# Side-Chain Recognition Between a Minibinder and a Zinc Finger Protein

Target, a zinc finger protein: MIEAVMAKYFPGWDPPEDDGRTWIPAECPVHGDENPSAGVSYELNSFVCHACGYSGDVYKIIQQEEGVDFAEATQVAETIAGDSGVEIPRSLRRKRRRRISRPARFSPA

Starting design, an 80-residue minibinder: NPAMYLYLYMQAMEIIILSFRDPDLDMTFDELREKVRRELDEKARRKGVSEKEREKIVSSVVDSFFRNARDMIEFYLYGQ

Here is the predicted structure of the unmutated complex.
Amino acid sequence: MIEAVMAKYFPGWDPPEDDGRTWIPAECPVHGDENPSAGVSYELNSFVCHACGYSGDVYKIIQQEEGVDFAEATQVAETIAGDSGVEIPRSLRRKRRRRISRPARFSPA
Amino acid sequence: NPAMYLYLYMQAMEIIILSFRDPDLDMTFDELREKVRRELDEKARRKGVSEKEREKIVSSVVDSFFRNARDMIEFYLYGQ
Repeated sequence: MIEAVMAKYFPGWDPPEDDGRTWIPAECPVHGDENPSAGVSYELNSFVCHACGYSGDVYKIIQQEEGVDFAEATQVAETIAGDSGVEIPRSLRRKRRRRISRPARFSPA
Repeated sequence: NPAMYLYLYMQAMEIIILSFRDPDLDMTFDELREKVRRELDEKARRKGVSEKEREKIVSSVVDSFFRNARDMIEFYLYGQ
């Protein structure tokens, strides 16, 4: 799934071959340098770059690139998956956590 | 050591992703930052990095990662 999402938004990016490592070093399509500054995880469907700070899983990347909330990002992901002939992994379909309260001493009331 | 830096940065992202998939996670931003620091230190130690070098590189990675990913982390911890 991450490969299809990255190909949609960064069509000139040459993704590294999936060699079974959880994280694979990659060049960053958001910025450029002579050394790999990023990593992609086909297992976790995520991307991270330490040089420019661009990072996210499939849904965060869609939110950042489309300017949409999470609910719309899930619909965009279904469309990308359908257009690319891939299925959305079960691990990505799990409900996102939305409620972790801040510590009581920082209560806004 | 650019290769170790990238490794630890990718490991920080892995820890965060797995933490957000844990329905029992009950941490503030600062508690999660410290969890990541401790886990990265252990990963670097298992790779043979000396204590002096670990303190320097792990602190640098954690500072950079939590600065760059602050909005994502706060969204997953507190947002909706």

The binder initially engages the site with two helices. Helix 1 lies across the target's Trp23, Val48 and His50, while helix 3 reaches its Gly53, Lys60, Ile100 and Arg102. All structures and binding outcomes here are computational predictions, and none comes from an assay. Each variant is built on the best design so far, called the current lead, and compared with it.

## 1. L6R+L77K

Given L6R+L77K, the model would expect diminished binding. The binder's Leu6, in helix 1, rests against the target's Pro25, Ala38 and His50, whereas arginine keeps only His50 and the binder shifts. In helix 3, Lys77 merely grazes the target's Arg98, as leucine grazed Ile100. Lost nonpolar packing and added positive charge near an arginine-rich segment are both plausible costs. The starting design remains the lead.

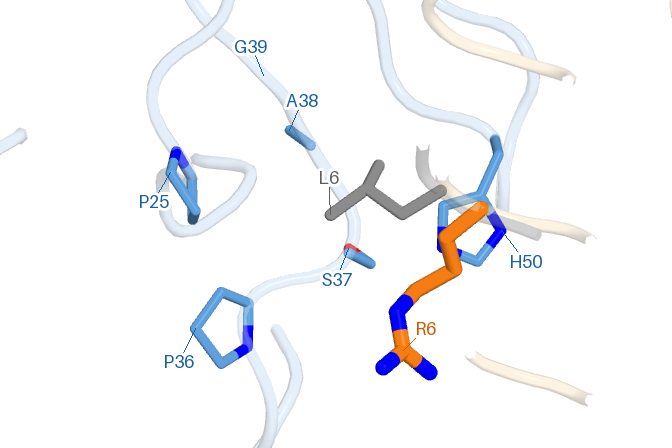
L6R beside the target's Pro25, Ala38 and His50, with the old side chain gray, the new one orange and target residues blue. The close-ups each come from a single predicted structure, whose polar contacts are dashed; the text follows the consensus of the predictions, so the two can differ.

## 2. I16L+F75W

Per the model, I16L+F75W probably boosts affinity. Position 16, in helix 1, has no lasting target contact with either residue. In helix 3, Phe75 only brushes the target's Gln63, but the larger tryptophan ring lies against Tyr59, Lys60, Gln63 and Phe70. The binder resettles, bringing its Met72 against the target's Gly56 and its Tyr76 against Asp57. Better coverage of a partly aromatic surface is the likelier explanation, although neither replacement is tested alone. Both are carried forward.

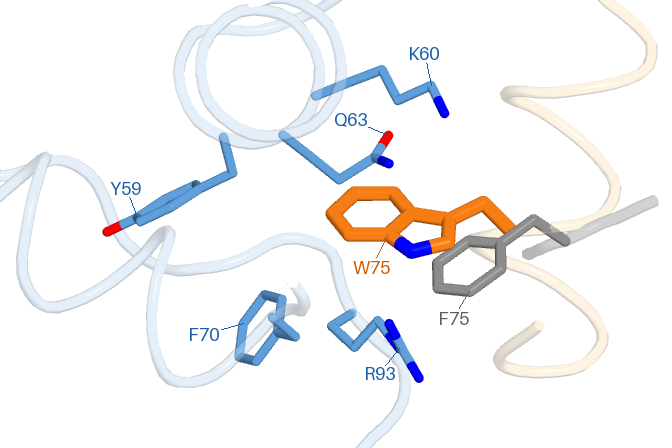
F75W beside the target's Tyr59, Lys60, Gln63 and Phe70.

## 3. L6A+L25Q

For L6A+L25Q, the predicted bottom line is poorer binding. Alanine at binder position 6 retains the target's His50 but gives up Pro25 and Ala38, apparently for lack of reach. At loop position 25, a backbone hydrogen bond simply moves from the target's Arg94 to Arg97. The binder shifts, and its Tyr9 and Met10 also lose some packing, which suggests a less snug helix 1. Neither replacement is kept.

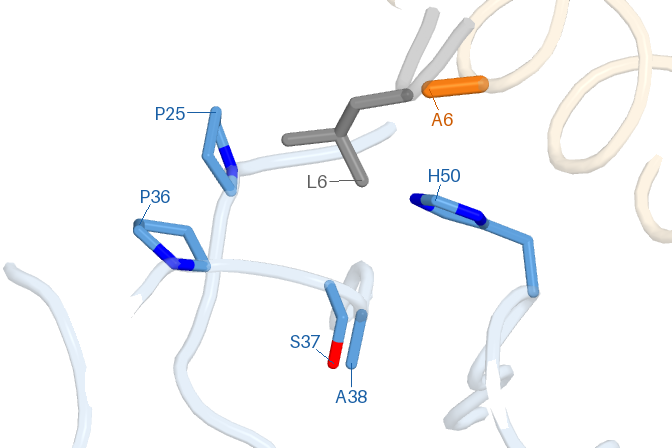
L6A beside the target's Pro25, Ala38 and His50.

## 4. M13I

After M13I, the binder is predicted to show a large loss in affinity relative to the current lead. Its Met13, in helix 1, fits against the target's Trp23, Val48 and Gly56. With isoleucine, no reliable bound arrangement emerges, so new contacts cannot be described. Methionine is slender and flexible, while isoleucine branches next to the backbone, so this spot probably demands a particular shape as well as hydrophobicity. Met13 stays.

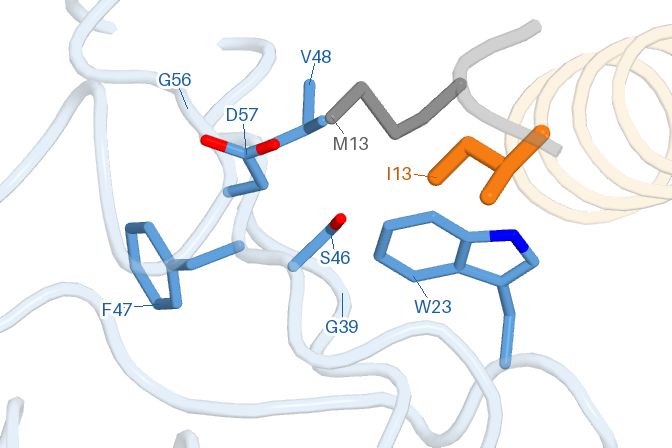
M13I beside the target's Trp23, Val48 and Gly56.

## 5. N1Q

N1Q is likely a wash for predicted binding. Neither asparagine nor glutamine at the binder's amino terminus holds a steady contact with the target, so lengthening the amide side chain has little to act on. The current lead is unchanged.

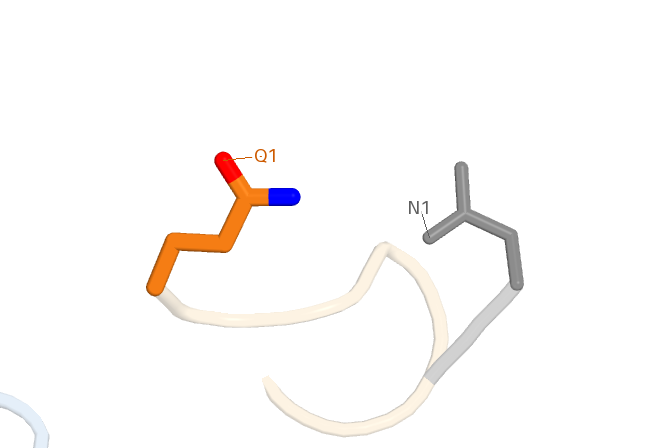
N1Q, with the old binder overlaid on the new pose and no target residue near enough to draw.

## 6. P2S+K56E

Given P2S+K56E, the model would expect weaker binding. Neither position 2, in helix 1, nor position 56, in helix 3, makes lasting contact with the target before or after. Nevertheless the binder moves: its Ile17 and Tyr76 leave the target's Leu92, and its Met72 leaves Gly56. Contacts at the replaced positions do not explain this indirect effect. The pair is dropped.

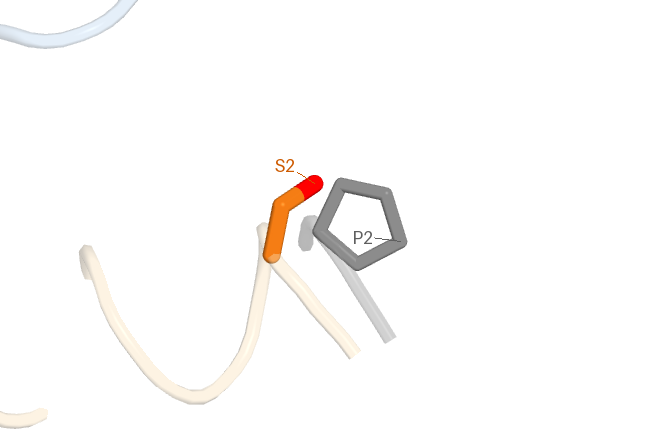
P2S, with no target residue near enough to draw.

## 7. Y9W+S64K

Per the model, Y9W+S64K probably raises affinity. In helix 1, Tyr9 covers the target's Val48, Cys49 and His50; tryptophan gives up Cys49 but extends to Gly53 and Ser55. In helix 3, Ser64 scarcely reaches the target's His50, whereas lysine hydrogen-bonds to the backbone of His50 and Ala51. A broad ring suits a surface of small residues, and a long amine-tipped chain suits exposed carbonyls, so either could contribute. The binder repositions, with its Leu6 trading the target's Pro25 for Ser37. This variant becomes the current lead.

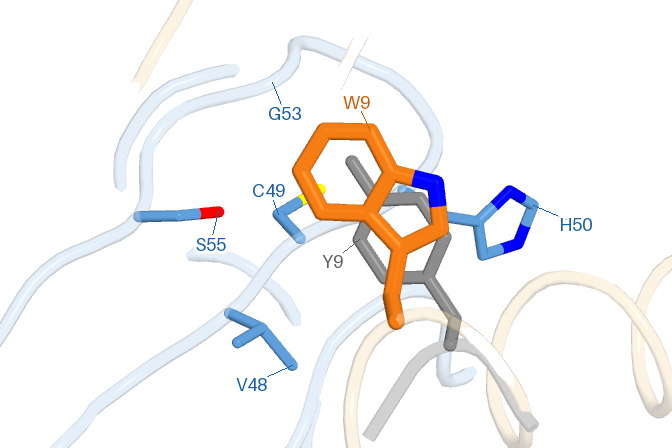
Y9W beside the target's Val48, Cys49, His50, Gly53 and Ser55.

## 8. L6P+Q80G

The computed verdict on L6P+Q80G is poorer binding. The binder's Leu6 now touches the target's Ser37, Ala38 and His50, of which proline keeps only His50. The binder's Trp9 also slips off the target's Ser55. Terminal position 80 only skims a target arginine in either form. Proline's short reach and tendency to disturb helices make it the more probable cause. The lead stands.

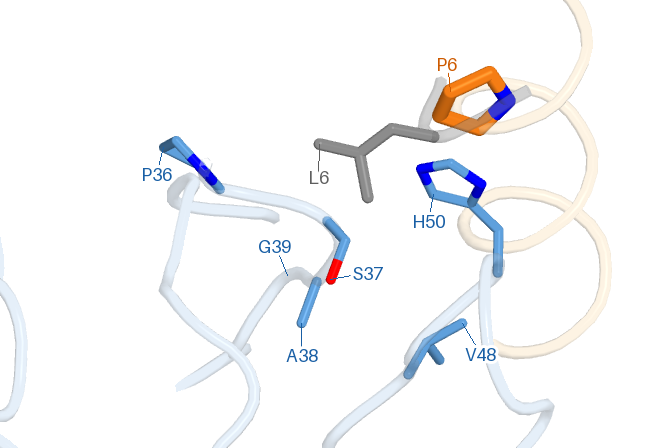
L6P beside the target's Ser37, Ala38 and His50.

## 9. L77D

After L77D, the binder is expected to lose a great deal of affinity against the current lead. Its Leu77, in helix 3, has no steady target contact, while aspartate forms a salt bridge with the target's Arg96. However, the binder shifts, separating its Trp9 from the target's Ser55, its Met72 from Gly56 and its Tyr76 from Asp57. The charge pair and other new contacts seemingly fail to repay that disruption, and aspartate may also destabilize the helix. Leu77 is retained.

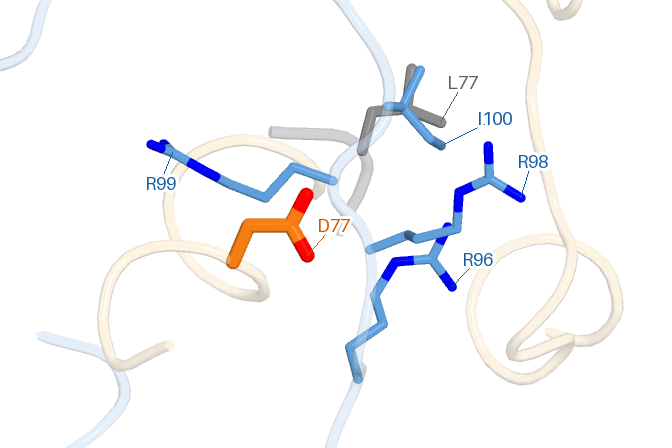
L77D beside the target's Arg96, Arg98, Arg99 and Ile100, with the old binder overlaid on the new pose.

## 10. M72W

M72W is likely an improvement in predicted affinity. In helix 3, Met72 leans on the target's Gly56 and Lys60. Tryptophan lies against Asp57, Lys60 and Phe70 and hydrogen-bonds to Asp57. The neighboring binder residue Asp71 gains a hydrogen bond to the target's Gln63, although the binder's Asn68 leaves Gly53. Tryptophan offers both a flat nonpolar face and an NH donor, which plausibly suits this mixed charged and aromatic patch. Made alone, the replacement can take the credit, and it joins the lead.

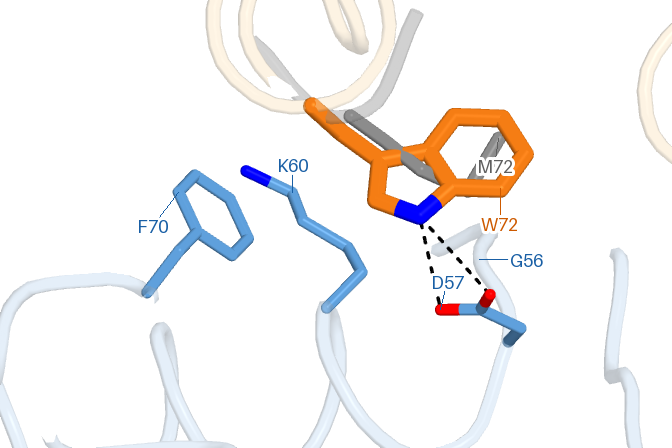
M72W beside the target's Gly56, Asp57, Lys60 and Phe70.

## 11. W9Y+E14V

Given W9Y+E14V, the model would expect sharply diminished binding, and it cannot place the binder with confidence. In the lead, the binder's Trp9 spans the target's Val48, His50, Gly53 and Ser55, while its Glu14 hydrogen-bonds to Trp23 and touches Leu44. Valine's side chain cannot form that bond and is less suited to a helix. Earlier leads accommodated Tyr9, which casts suspicion on E14V, but the effects are not separated. Both replacements are discarded.

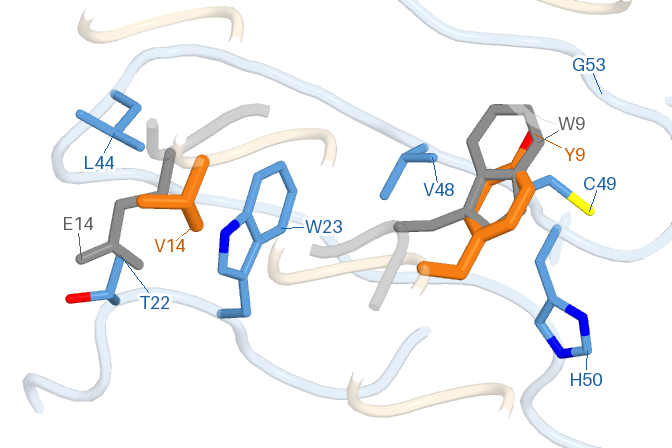
W9Y+E14V beside the target's Trp23, Leu44, Val48, His50 and Gly53.

## 12. P2D+G79K

Per the model, P2D+G79K probably does not alter affinity. At the start of helix 1, Asp2 settles against the target's His50, which proline only grazed. Near the binder's other end, Lys79 loses glycine's faint contact with the target's Arg94. The binder's Arg21 gains the target's Ser91, while its Trp75 and Tyr76 lose contacts with Arg94 and Arg97, respectively. These peripheral changes may be minor or may cancel. The lead is kept.

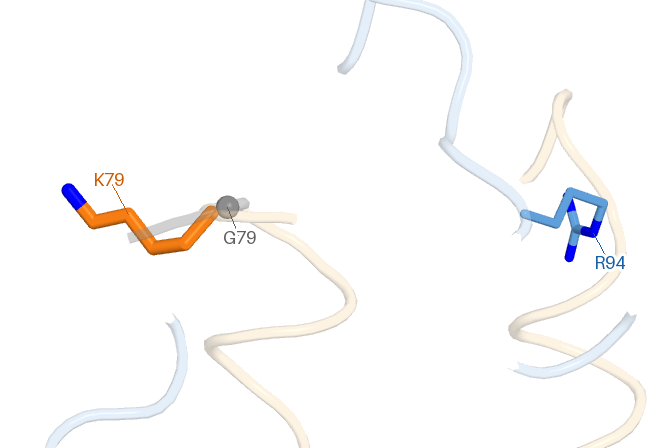
G79K beside the target's Arg94.

## 13. M10L

For M10L, the modelled result is poorer binding. In helix 1, Met10 lies against the target's Trp23 and shares a backbone hydrogen bond with it. Leucine touches Trp23, Gly39 and Val48, but that bond disappears and the binder shifts. Its Trp9 loses the target's Ser55, and hydrogen bonds from its Lys64 to Ala51 and its Asp71 to Gln63 break. The branched side chain appears to win local packing at the expense of the wider fit. Met10 stays.

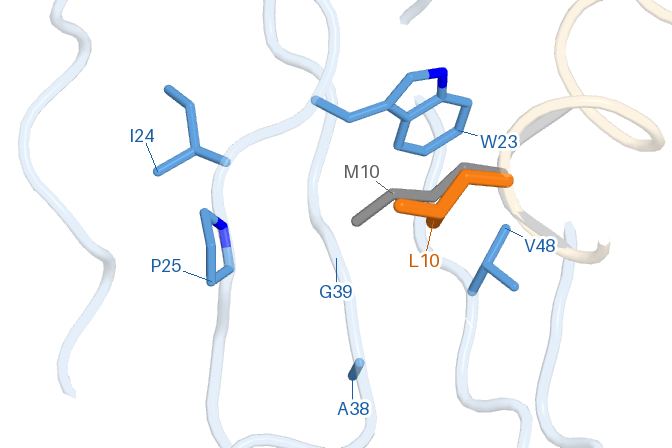
M10L beside the target's Trp23, Gly39 and Val48.

## 14. L6N

After L6N, the binder is predicted to fall below the current lead in affinity. Asparagine keeps the target's His50 but loses Ser37 and Ala38. The binder's Trp9 exchanges packing on the target's Ser55 for a hydrogen bond, while its Met10 and Lys64 lose their bonds to Trp23 and Ala51. This lone replacement supports what the arginine, alanine and proline variants suggest: the position seems to need leucine's combination of reach and nonpolar bulk. Leu6 remains.

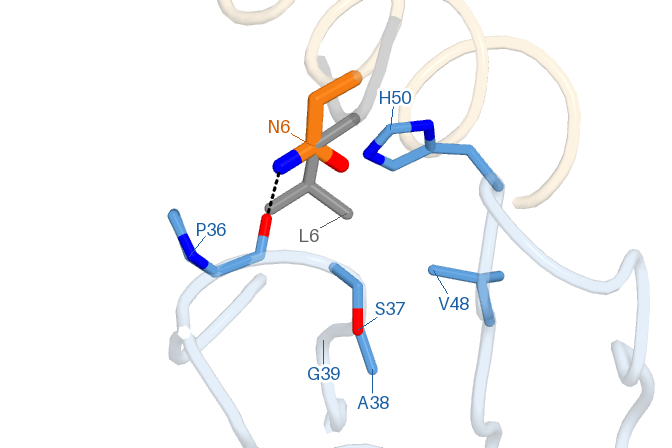
L6N beside the target's Ser37, Ala38 and His50.

## 15. W9Y+R70P

W9Y+R70P is likely a major setback for predicted binding, with no dependable complex emerging. Tyrosine offers a smaller ring than the binder's Trp9 to the target's surface from Val48 to Ser55. The binder's Arg70 has no steady target contact, but proline there could kink helix 3 just before Asp71, Trp72 and Trp75. The reversal to tyrosine is again not isolated, so its share is uncertain. The lead is unchanged.

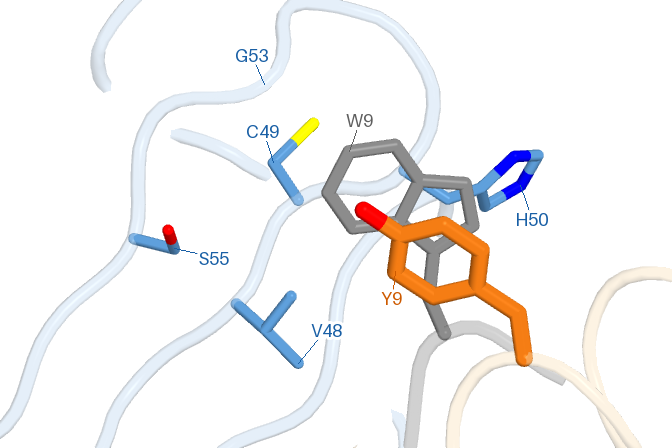
W9Y beside the target's Val48, His50, Gly53 and Ser55.

## 16. W72K+Y78Q

Given W72K+Y78Q, the model would expect greatly diminished binding, and it finds no trustworthy bound position. The variant removes aromatic rings from helix 3: Trp72, which engages the target's Asp57, Lys60 and Phe70, and Tyr78, which rests on Pro103. Lysine could in principle pair with the target's Asp57, but it lacks a flat face and brings like charge toward Lys60. Either replacement may contribute, and neither is adopted.

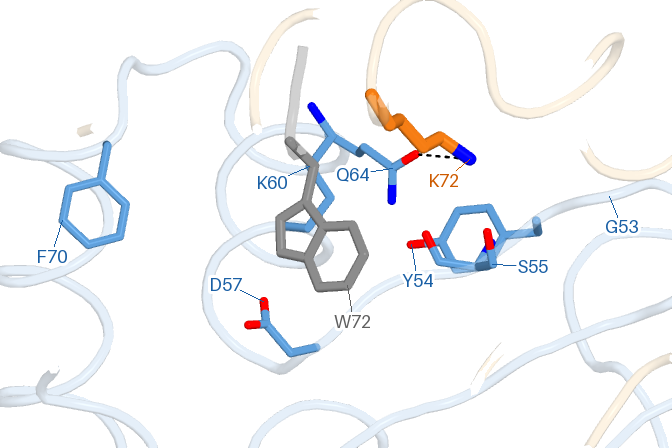
W72K beside the target's Asp57, Lys60 and Phe70.

## What this target wants from a binder

The best design is variant 10, carrying Y9W+I16L+S64K+M72W+F75W. It is predicted to bind far better than the starting design, with a confidently modelled interface.

Final sequence: NPAMYLYLWMQAMEILILSFRDPDLDMTFDELREKVRRELDEKARRKGVSEKEREKIVSSVVDKFFRNARDWIEWYLYGQ

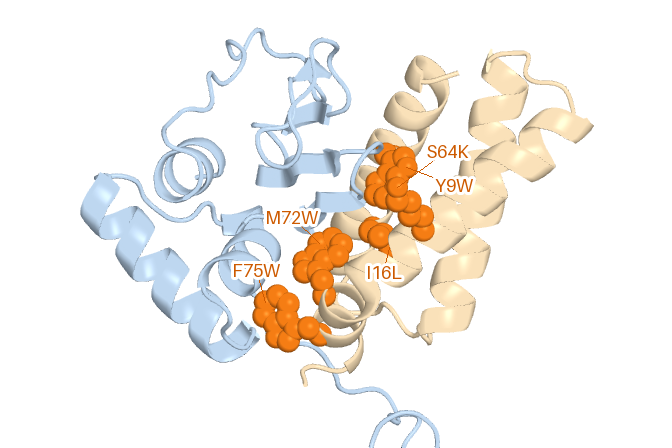
The final complex, with the target pale blue, the binder pale orange and side chains that differ from the start shown as orange spheres.

On helix 1, the predictions favor a fitted, largely nonpolar face. Leu6 covers the target's Ala38 and His50, Trp9 spreads toward its Gly53 and Ser55, and unbranched methionines at 10 and 13 lie against its Trp23. The binder's Glu14 adds a hydrogen bond to that same tryptophan.

On helix 3, they favor large aromatics with well-placed polar groups. Trp72 and Trp75 flank the target's Phe70, while Trp72 and Tyr76 hydrogen-bond to its Asp57. Lys64 reaches the target's backbone at His50 and Ala51, and Asp71 pairs with its Lys60. Among the adopted replacements, only M72W is supported in isolation.

The predictions discourage small or polar residues at binder position 6, branched replacements at 10 and 13, and aspartate at 77. With less certainty, they argue against proline within these helices and against removing Glu14 or the rings of helix 3. Above all, they favor new contacts that leave the existing fit of both helices largely intact.